The target is a bacterial TfoX C-terminal domain-containing protein.

Target sequence: MKISDMRGLGPKSSERLSAVGIDTAEKLEEIGAVAAYRLLSDAFPDWVSPNALWGMQAALMEIDWRQLPRELKDQLLDELES

Starting nanobody binder, numbered sequentially rather than by an antibody scheme: EVQLVESGGGLVKPGGSLRLSCAASGFIFSGFPMAWFRQAPGKEREFVSKIYPGGRTDYADSVKGRFTISRDNAKNSLYLQMNSLRAEDTAVYYCARIAFRGRRPTLIWGQGTLVTVSS

Here is the predicted structure of the unmutated complex.
Amino acid sequence: MKISDMRGLGPKSSERLSAVGIDTAEKLEEIGAVAAYRLLSDAFPDWVSPNALWGMQAALMEIDWRQLPRELKDQLLDELES
Amino acid sequence: EVQLVESGGGLVKPGGSLRLSCAASGFIFSGFPMAWFRQAPGKEREFVSKIYPGGRTDYADSVKGRFTISRDNAKNSLYLQMNSLRAEDTAVYYCARIAFRGRRPTLIWGQGTLVTVSS
């Protein structure tokens, strides 16, 4: 399944994730949103924002990013710092 | 603190069934993939099954068709339905939360529940 077929992710998300080796939905599922965000931040330090993290996490959960609980967002940020 | 508590293990005859449960706390359960692993005496811990936040599942070849992983996000619970049990399924079964640092898996384990399949 292509990244761009995932809910809330499009061609630009697919392009950037492919550049770091994450070119399928299955690979994004395996690595998770936090690890993917770290790879994107390392490769594109001037372009990546927390919105990318929210978008990938929501896509993995098959929900709209506006449905992400605030507590989950906080936990994802905590995991980035560890 | 992340805590994972397994239950449902016991003694069962070959061909029988058991249902394992894992109660999770200390994290937002619905956001993360969850897995079952097992470790037989004298062997390395091995992958059994995993379930992703979107509901997709994956199974080790040795358990496909016999085991079913499921999750209930409202109850913060992970399950493993084990059917057609064999002596080779005897092991301590562990609930795990899967996370990655880069491309390395990082696992948080429960204490395990013993399943013994014996005549």

All structures and binding outcomes here are computed predictions, not measurements.

Step 1. Should I prioritize I28R with R103W when choosing which binders to make? Binder Ile28, in CDR1, rests against target Glu71 and Leu72, and its backbone hydrogen-bonds to Gln75. Binder Arg103, in CDR3, has no consistent contact.

Result: No; predicted binding falls sharply, and no reliable pose emerges. Losing the hydrophobic contact with target Leu72 may contribute, but this step cannot separate the replacements.

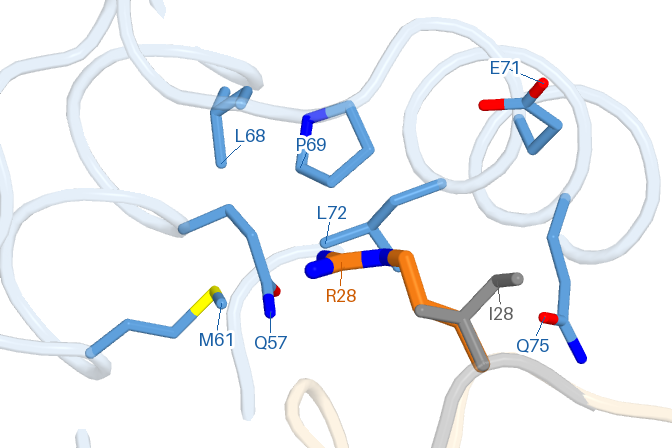
I28R overlaid on the parent pose near target Glu71, Leu72 and Gln75, with the old side chain gray, the new one orange and target residues blue. These views use one predicted model apiece and draw its polar contacts as dashes; a bond that most other predictions lack is treated as absent in the text.

Step 2. Is G54N with R56P deleterious to predicted binding? In CDR2, binder Gly54 shares a backbone-to-backbone hydrogen bond with target Leu60, while binder Arg56 lies against target Glu29 and forms a salt bridge with it.

Result: Yes, severely, and the modelled binder finds no settled position. Proline removes a positive charge and constrains the backbone, either of which could hurt, though asparagine may share the blame.

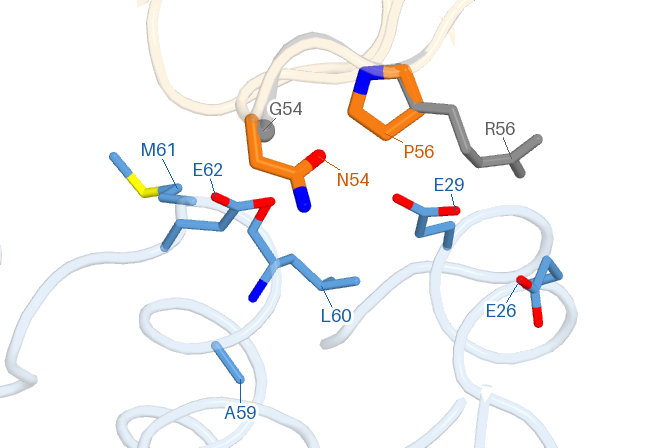
G54N and R56P overlaid on the parent pose near target Glu29 and Leu60.

Step 3. Where does F32R with Y52G belong: predicted stronger binder, weaker binder, or no change? Binder Phe32, in CDR1, contacts target Leu72, Gln75 and Glu79. Binder Tyr52, in CDR2, lies against target Glu29 and Glu30.

Result: A much weaker binder is predicted, with no dependable pose. Two aromatic rings disappear together, probably taking useful packing with them.

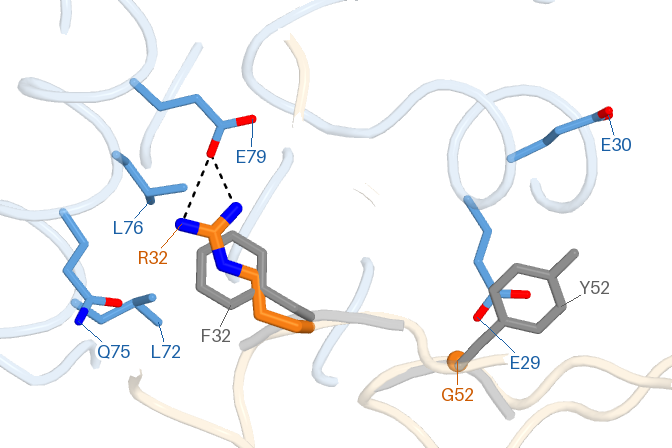
F32R and Y52G with target Glu29, Glu30, Leu72 and Glu79.

Step 4. Does R56Y sacrifice predicted binding strength? Binder Arg56, the salt-bridge partner of target Glu29, now changes alone.

Result: Yes, much of the predicted strength is lost, and the pose becomes uncertain. Tyrosine offers bulk without charge, suggesting that this acidic patch favors a positive partner.

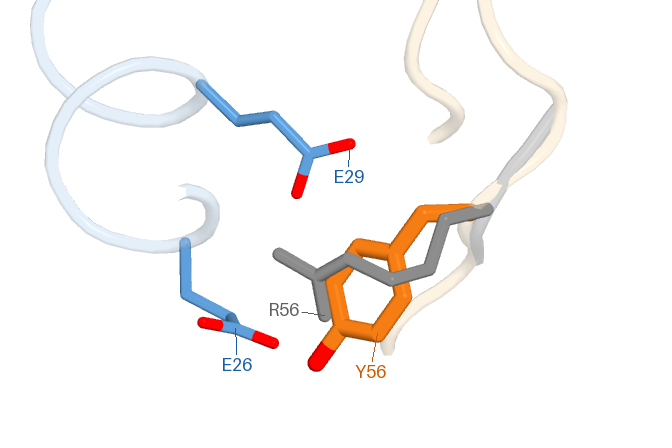
R56Y overlaid on the parent pose beside target Glu26 and Glu29.

Step 5. Would Y52F make the binder better? This replacement removes the hydroxyl from binder Tyr52, which leans on target Glu29 and Glu30.

Result: Probably, yes; the prediction improves, and Y52F enters the parent sequence. Phe52 keeps both contacts, and binder Arg56 gains a salt bridge to target Glu30. The ring seems sufficient for packing, and losing the hydroxyl may let the neighboring charges pair more easily.

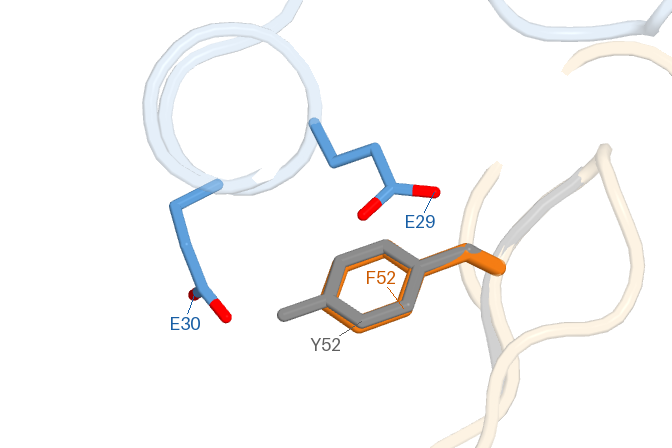
Y52F beside target Glu29 and Glu30.

Step 6. Should I prioritize I98R with F100Y? In CDR3, binder Ile98 has no stable target contact, while binder Phe100 touches target Glu30 and Ile31.

Result: Yes; predicted binding rises, and both replacements are carried forward. Arg98 hydrogen-bonds to the backbone of target Glu30. Tyr100 bonds to the backbone of target Ile31 and nestles against Val34 and Ala35, while binder Arg103 now meets target Arg38. Both new side chains can donate hydrogen bonds, a plausible benefit, but neither earns the credit alone.

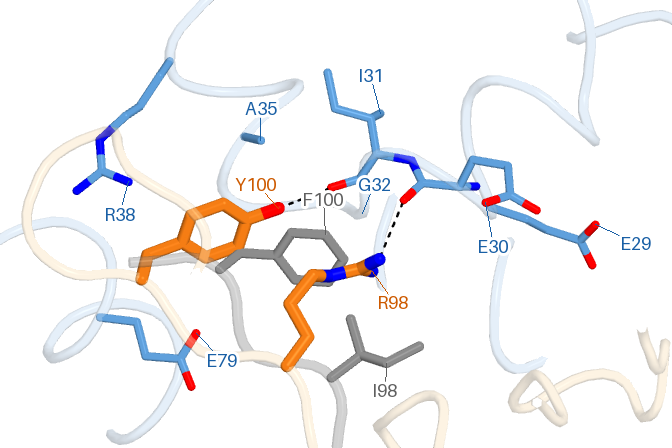
I98R and F100Y near target Glu30, Ile31, Ala35 and Arg38.

Step 7. Is I28R alone deleterious to predicted binding? In the parent sequence, binder Ile28 touches target Glu71, Leu72 and Gln75, retaining its backbone bond to Gln75.

Result: Yes, it is predicted to be highly deleterious, leaving no trustworthy pose. Despite the nearby negative charge of target Glu71, arginine seems a poor substitute for a hydrophobic side chain against Leu72.

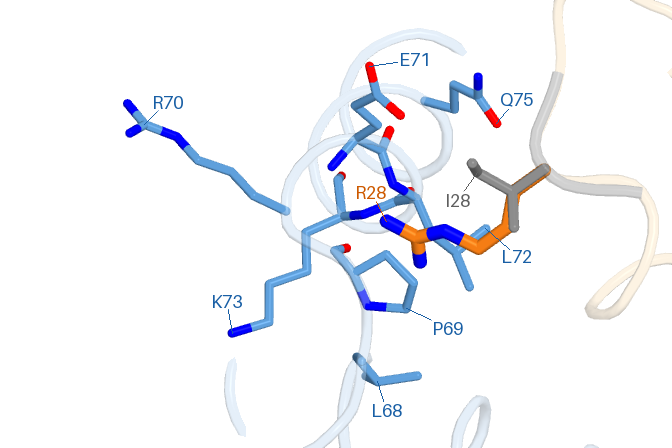
I28R overlaid on the parent pose near target Glu71, Leu72 and Gln75.

Step 8. Which bin fits I28Y with Y100F: predicted stronger, weaker, or no change? Binder Ile28 sits against target Glu71, Leu72 and Gln75. Binder Tyr100 touches target Val34 and Ala35 and bonds to the Ile31 backbone.

Result: No appreciable change is predicted, so the parent sequence stays. Tyr28 covers target Pro69, Glu71 and Leu72 and keeps the backbone bond to Gln75, while Phe100 retains only target Ala35. Both replacements may be tolerated, or a gain at one position may offset a loss at the other.

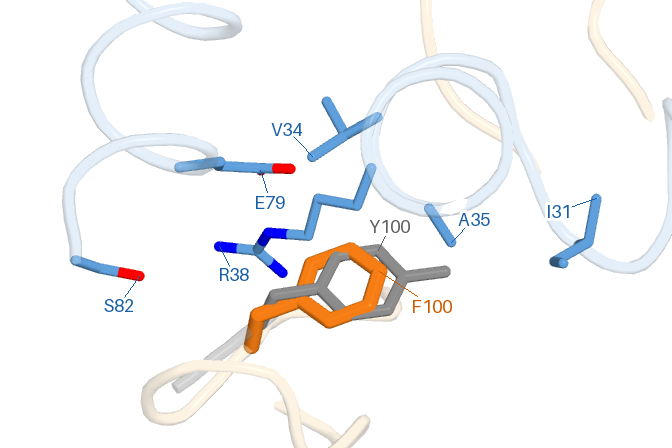
Y100F near target Ile31, Val34 and Ala35.

Step 9. Does G31Y sacrifice predicted binding strength? Binder Gly31, in CDR1, hydrogen-bonds through its backbone to target Gln57.

Result: Yes, modelled strength drops steeply, and the binder cannot be placed reliably. Such a close backbone approach may leave no room for a ring, or the loop may need glycine's flexibility.

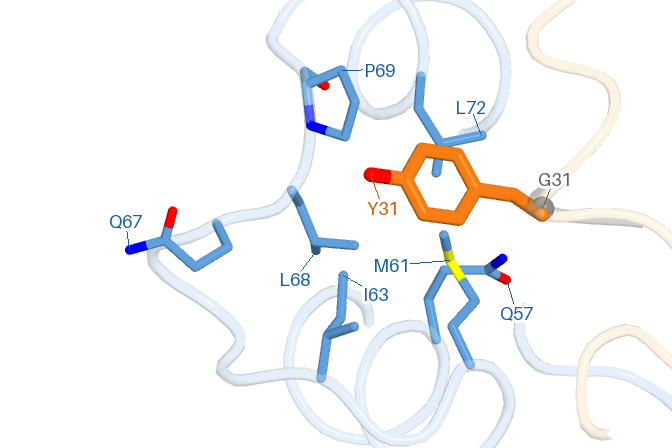
G31Y overlaid on the parent pose near target Gln57, Met61 and Leu72.

Step 10. Would F32M with G54Y make the binder better? Binder Phe32 now rests on target Leu72, and binder Gly54 bonds to the backbone of target Leu60.

Result: Probably not; the prediction looks far worse and yields no convincing pose. Methionine may fit less well than the flat ring, or tyrosine may disturb CDR2; their effects cannot be separated here.

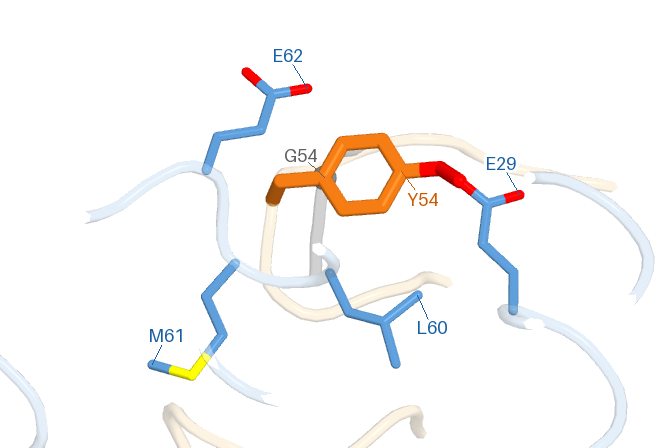
G54Y near target Glu29, Leu60, Met61 and Glu62.

Step 11. Should I prioritize F32I? It exchanges the binder's ring against target Leu72 for a branched hydrophobic side chain.

Result: No, deprioritize it; predicted binding falls greatly, with no well-defined pose. Hydrophobicity alone appears insufficient, and the reach or shape of phenylalanine probably matters.

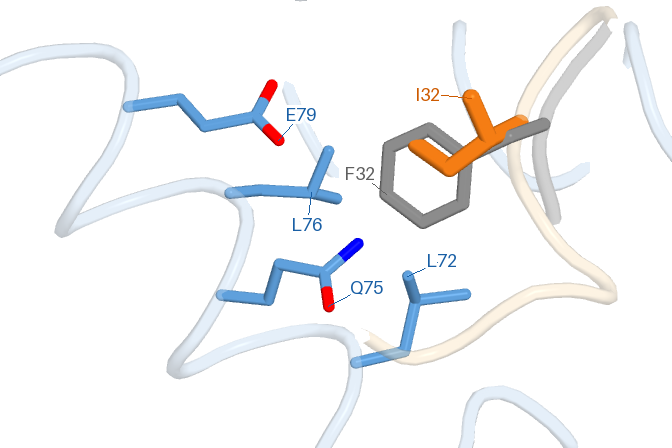
F32I beside target Leu72, Gln75, Leu76 and Glu79.

Step 12. Is A99S deleterious to predicted binding? Binder Ala99, in CDR3, only grazes target Glu79.

Result: No; it is predicted to be highly advantageous and joins the parent sequence. Ser99 still makes little contact, but binder Arg101 gains a salt bridge to target Asp78 and a hydrogen bond to Ser82. Binder Arg98 also bonds to the backbone of target Ile31. The benefit looks indirect, perhaps through a loop shape that positions these arginines better.

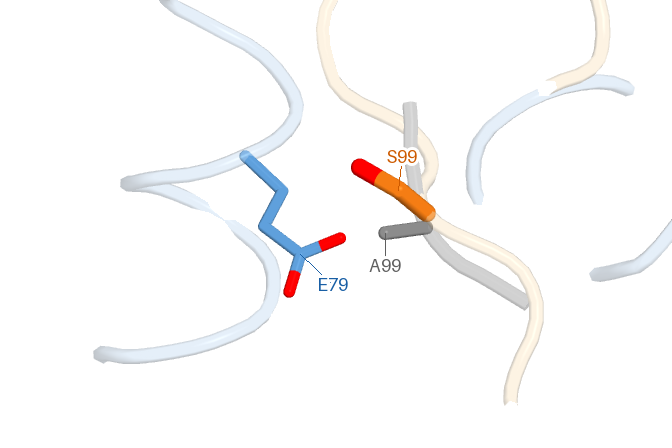
A99S beside target Glu79.

Step 13. Is R97K best sorted as predicted stronger, weaker, or unchanged? Binder Arg97, in CDR3, forms a salt bridge with target Glu79.

Result: A weaker binder is predicted, although Lys97 keeps the bridge. Binder Tyr100 gains a bond to the backbone of target Ile31 but leaves Gly32, and binder Arg103 loses a salt bridge to target Asp42. Arginine's longer reach and broader charged group may support the loop in a way that lysine cannot.

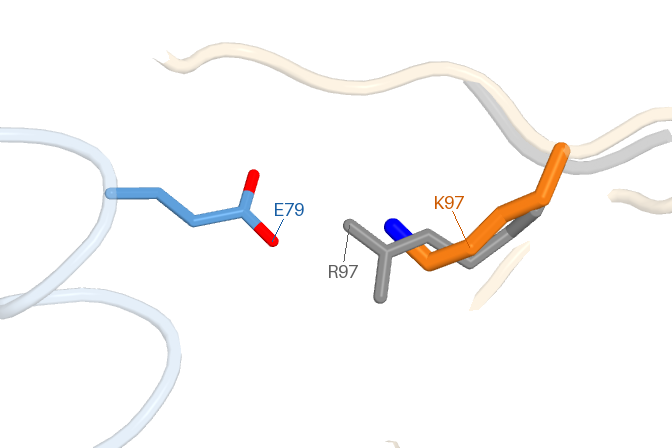
R97K beside target Glu79.

Step 14. Does S99H sacrifice predicted binding strength? Binder Ser99 makes only glancing contact with target Glu79.

Result: Yes, the computed loss is large. His99 presses against target Glu79, while binder Arg101 loses its contact with that residue and its hydrogen bond to target Ser82. The ring may displace a more useful neighbor, so an added contact need not be a gain.

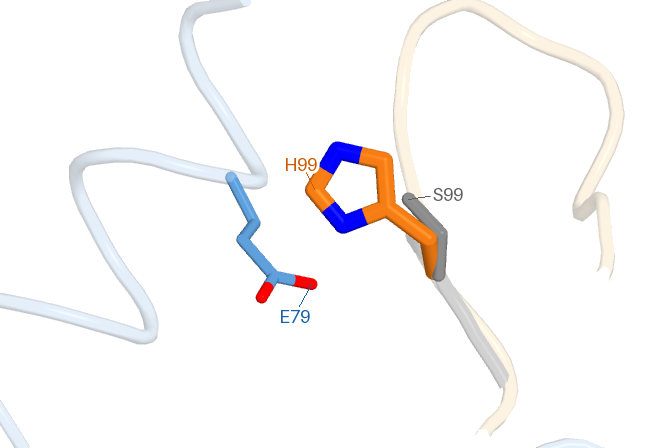
S99H beside target Glu79.

Step 15. Would G54R with S99K make the binder better? Binder Gly54 has its backbone bond to target Leu60, and binder Ser99 skims target Glu79.

Result: Probably not; predicted binding looks about the same, and the parent sequence stays. Arg54 forms salt bridges with target Glu29 and Glu62 and touches Met1, Met6, Leu60 and Met61. Lys99 meets target Glu79, and binder Arg56 reaches target Glu26. Binder Tyr100 trades contacts with target Gly32, Val34 and Arg38 for hydrogen bonds to Ile31 and Ser82. Gains in CDR2 may be cancelled by this CDR3 rearrangement.

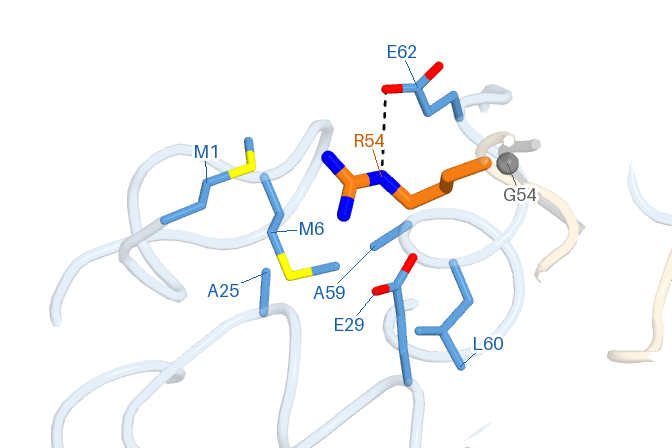
G54R near target Met1, Met6, Glu29, Leu60 and Glu62.

Step 16. Should I prioritize G54A with P105Y? Binder Gly54 bonds to the backbone of target Leu60, whereas binder Pro105, in CDR3, has no persistent contact.

Result: Yes; predicted binding rises, and both replacements enter the parent sequence. Ala54 touches target Glu62 in place of the Leu60 bond, Tyr105 finds no steady partner, and binder Arg98 loses its bond to the backbone of target Glu30. These contacts do not clearly explain the gain, and either replacement could be responsible.

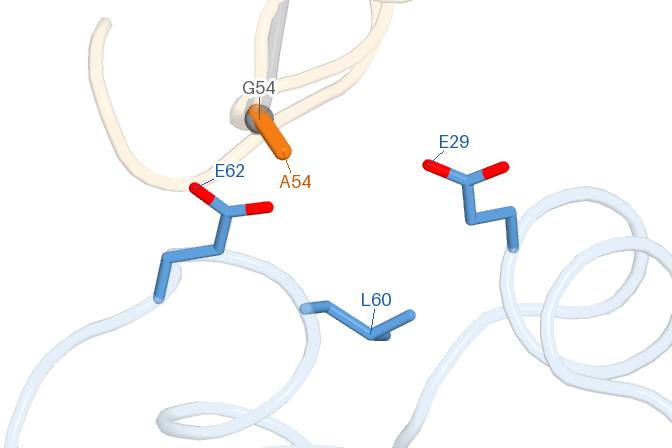
G54A near target Glu29, Leu60 and Glu62.

Step 17. Is F52K with R101W deleterious to predicted binding? Binder Phe52 lies against target Glu29 and Glu30. Binder Arg101 pairs with target Asp78, touches Glu79 and hydrogen-bonds to Ser82.

Result: Yes, strongly so in the prediction, which gives no reliable pose. Losing the ring's packing, the arginine's salt bridge, or both is the likely cause.

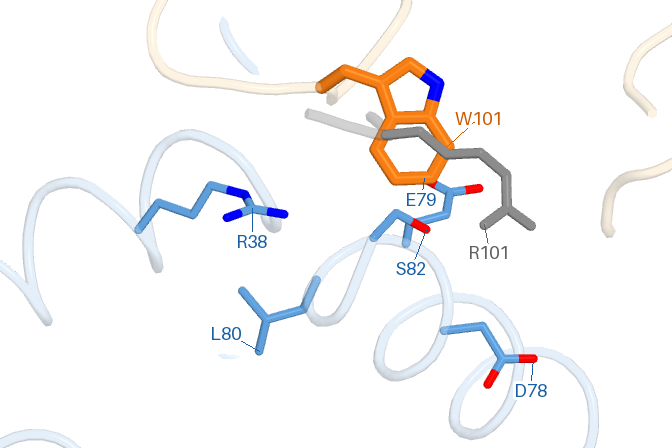
R101W near target Asp78, Glu79 and Ser82.

Step 18. In the current parent sequence, where does I28R belong: predicted stronger, weaker, or no change? Binder Ile28 contacts target Glu71 and Leu72, with its backbone bonded to Gln75.

Result: A weaker binder is predicted, though a pose persists this time. Arg28 touches target Pro69 and Leu72 and keeps the Gln75 bond, but forms no salt bridge with Glu71. Binder Phe32 loses target Leu76, and CDR3 contacts shift. The improved interface elsewhere may cushion a replacement that remains unfavorable.

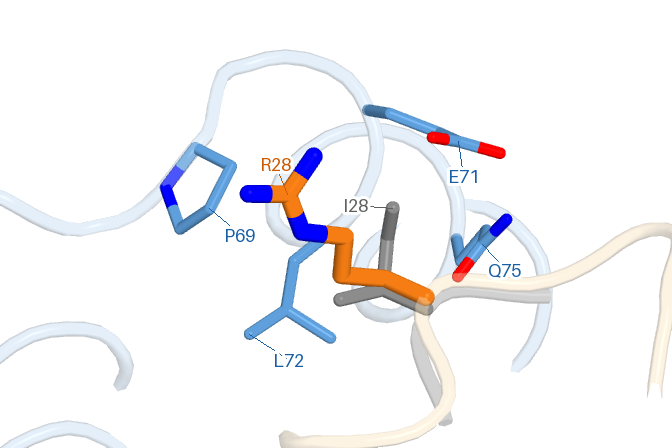
I28R near target Pro69, Glu71, Leu72 and Gln75.

The best design overall comes from step 16. It carries Y52F, G54A, I98R, A99S, F100Y and P105Y, has a confidently modelled interface, and is predicted to bind far better than the start.

Final sequence: EVQLVESGGGLVKPGGSLRLSCAASGFIFSGFPMAWFRQAPGKEREFVSKIFPAGRTDYADSVKGRFTISRDNAKNSLYLQMNSLRAEDTAVYYCARRSYRGRRYTLIWGQGTLVTVSS

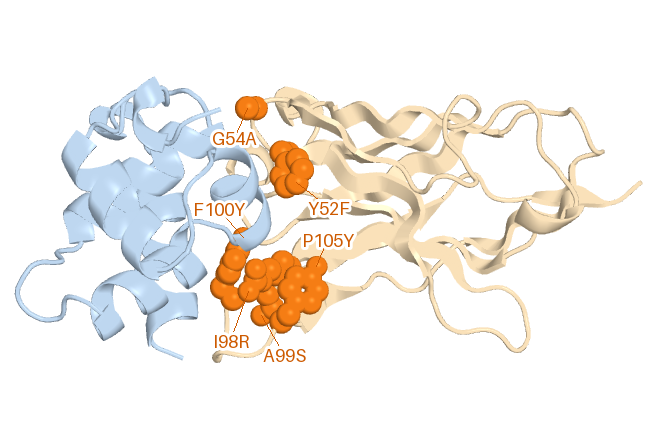
The final complex, with the target pale blue, the binder pale orange and side chains that differ from the start as orange spheres.

Against this target, the predictions favor arginines facing acidic helices, supported by hydrophobic packing. In CDR1, they favor Ile28 and aromatic Phe32 against target Leu72, with binder Gly31 allowing a close backbone approach to target Gln57. In CDR2, they favor the Phe52 ring and the positive Arg56 beside target Glu29 and Glu30. Binder position 54 can accept alanine or arginine, at least alongside the replacements paired with them.

In CDR3, the favored arrangement pairs binder Arg97, Arg101 and Arg103 with target Glu79, Asp78 and Asp42, respectively. Binder Arg98 and Tyr100 supply hydrogen bonding and packing around target Ile31 to Val34, and small, polar Ser99 appears to help position the loop.

The predictions argue against arginine at binder position 28, tyrosine at 31 or 56, isoleucine at 32, lysine at 97 and histidine at 99, each unfavorable on its own. They reward positive charge where its shape and reach suit the site, and not simply wherever an acidic residue is near.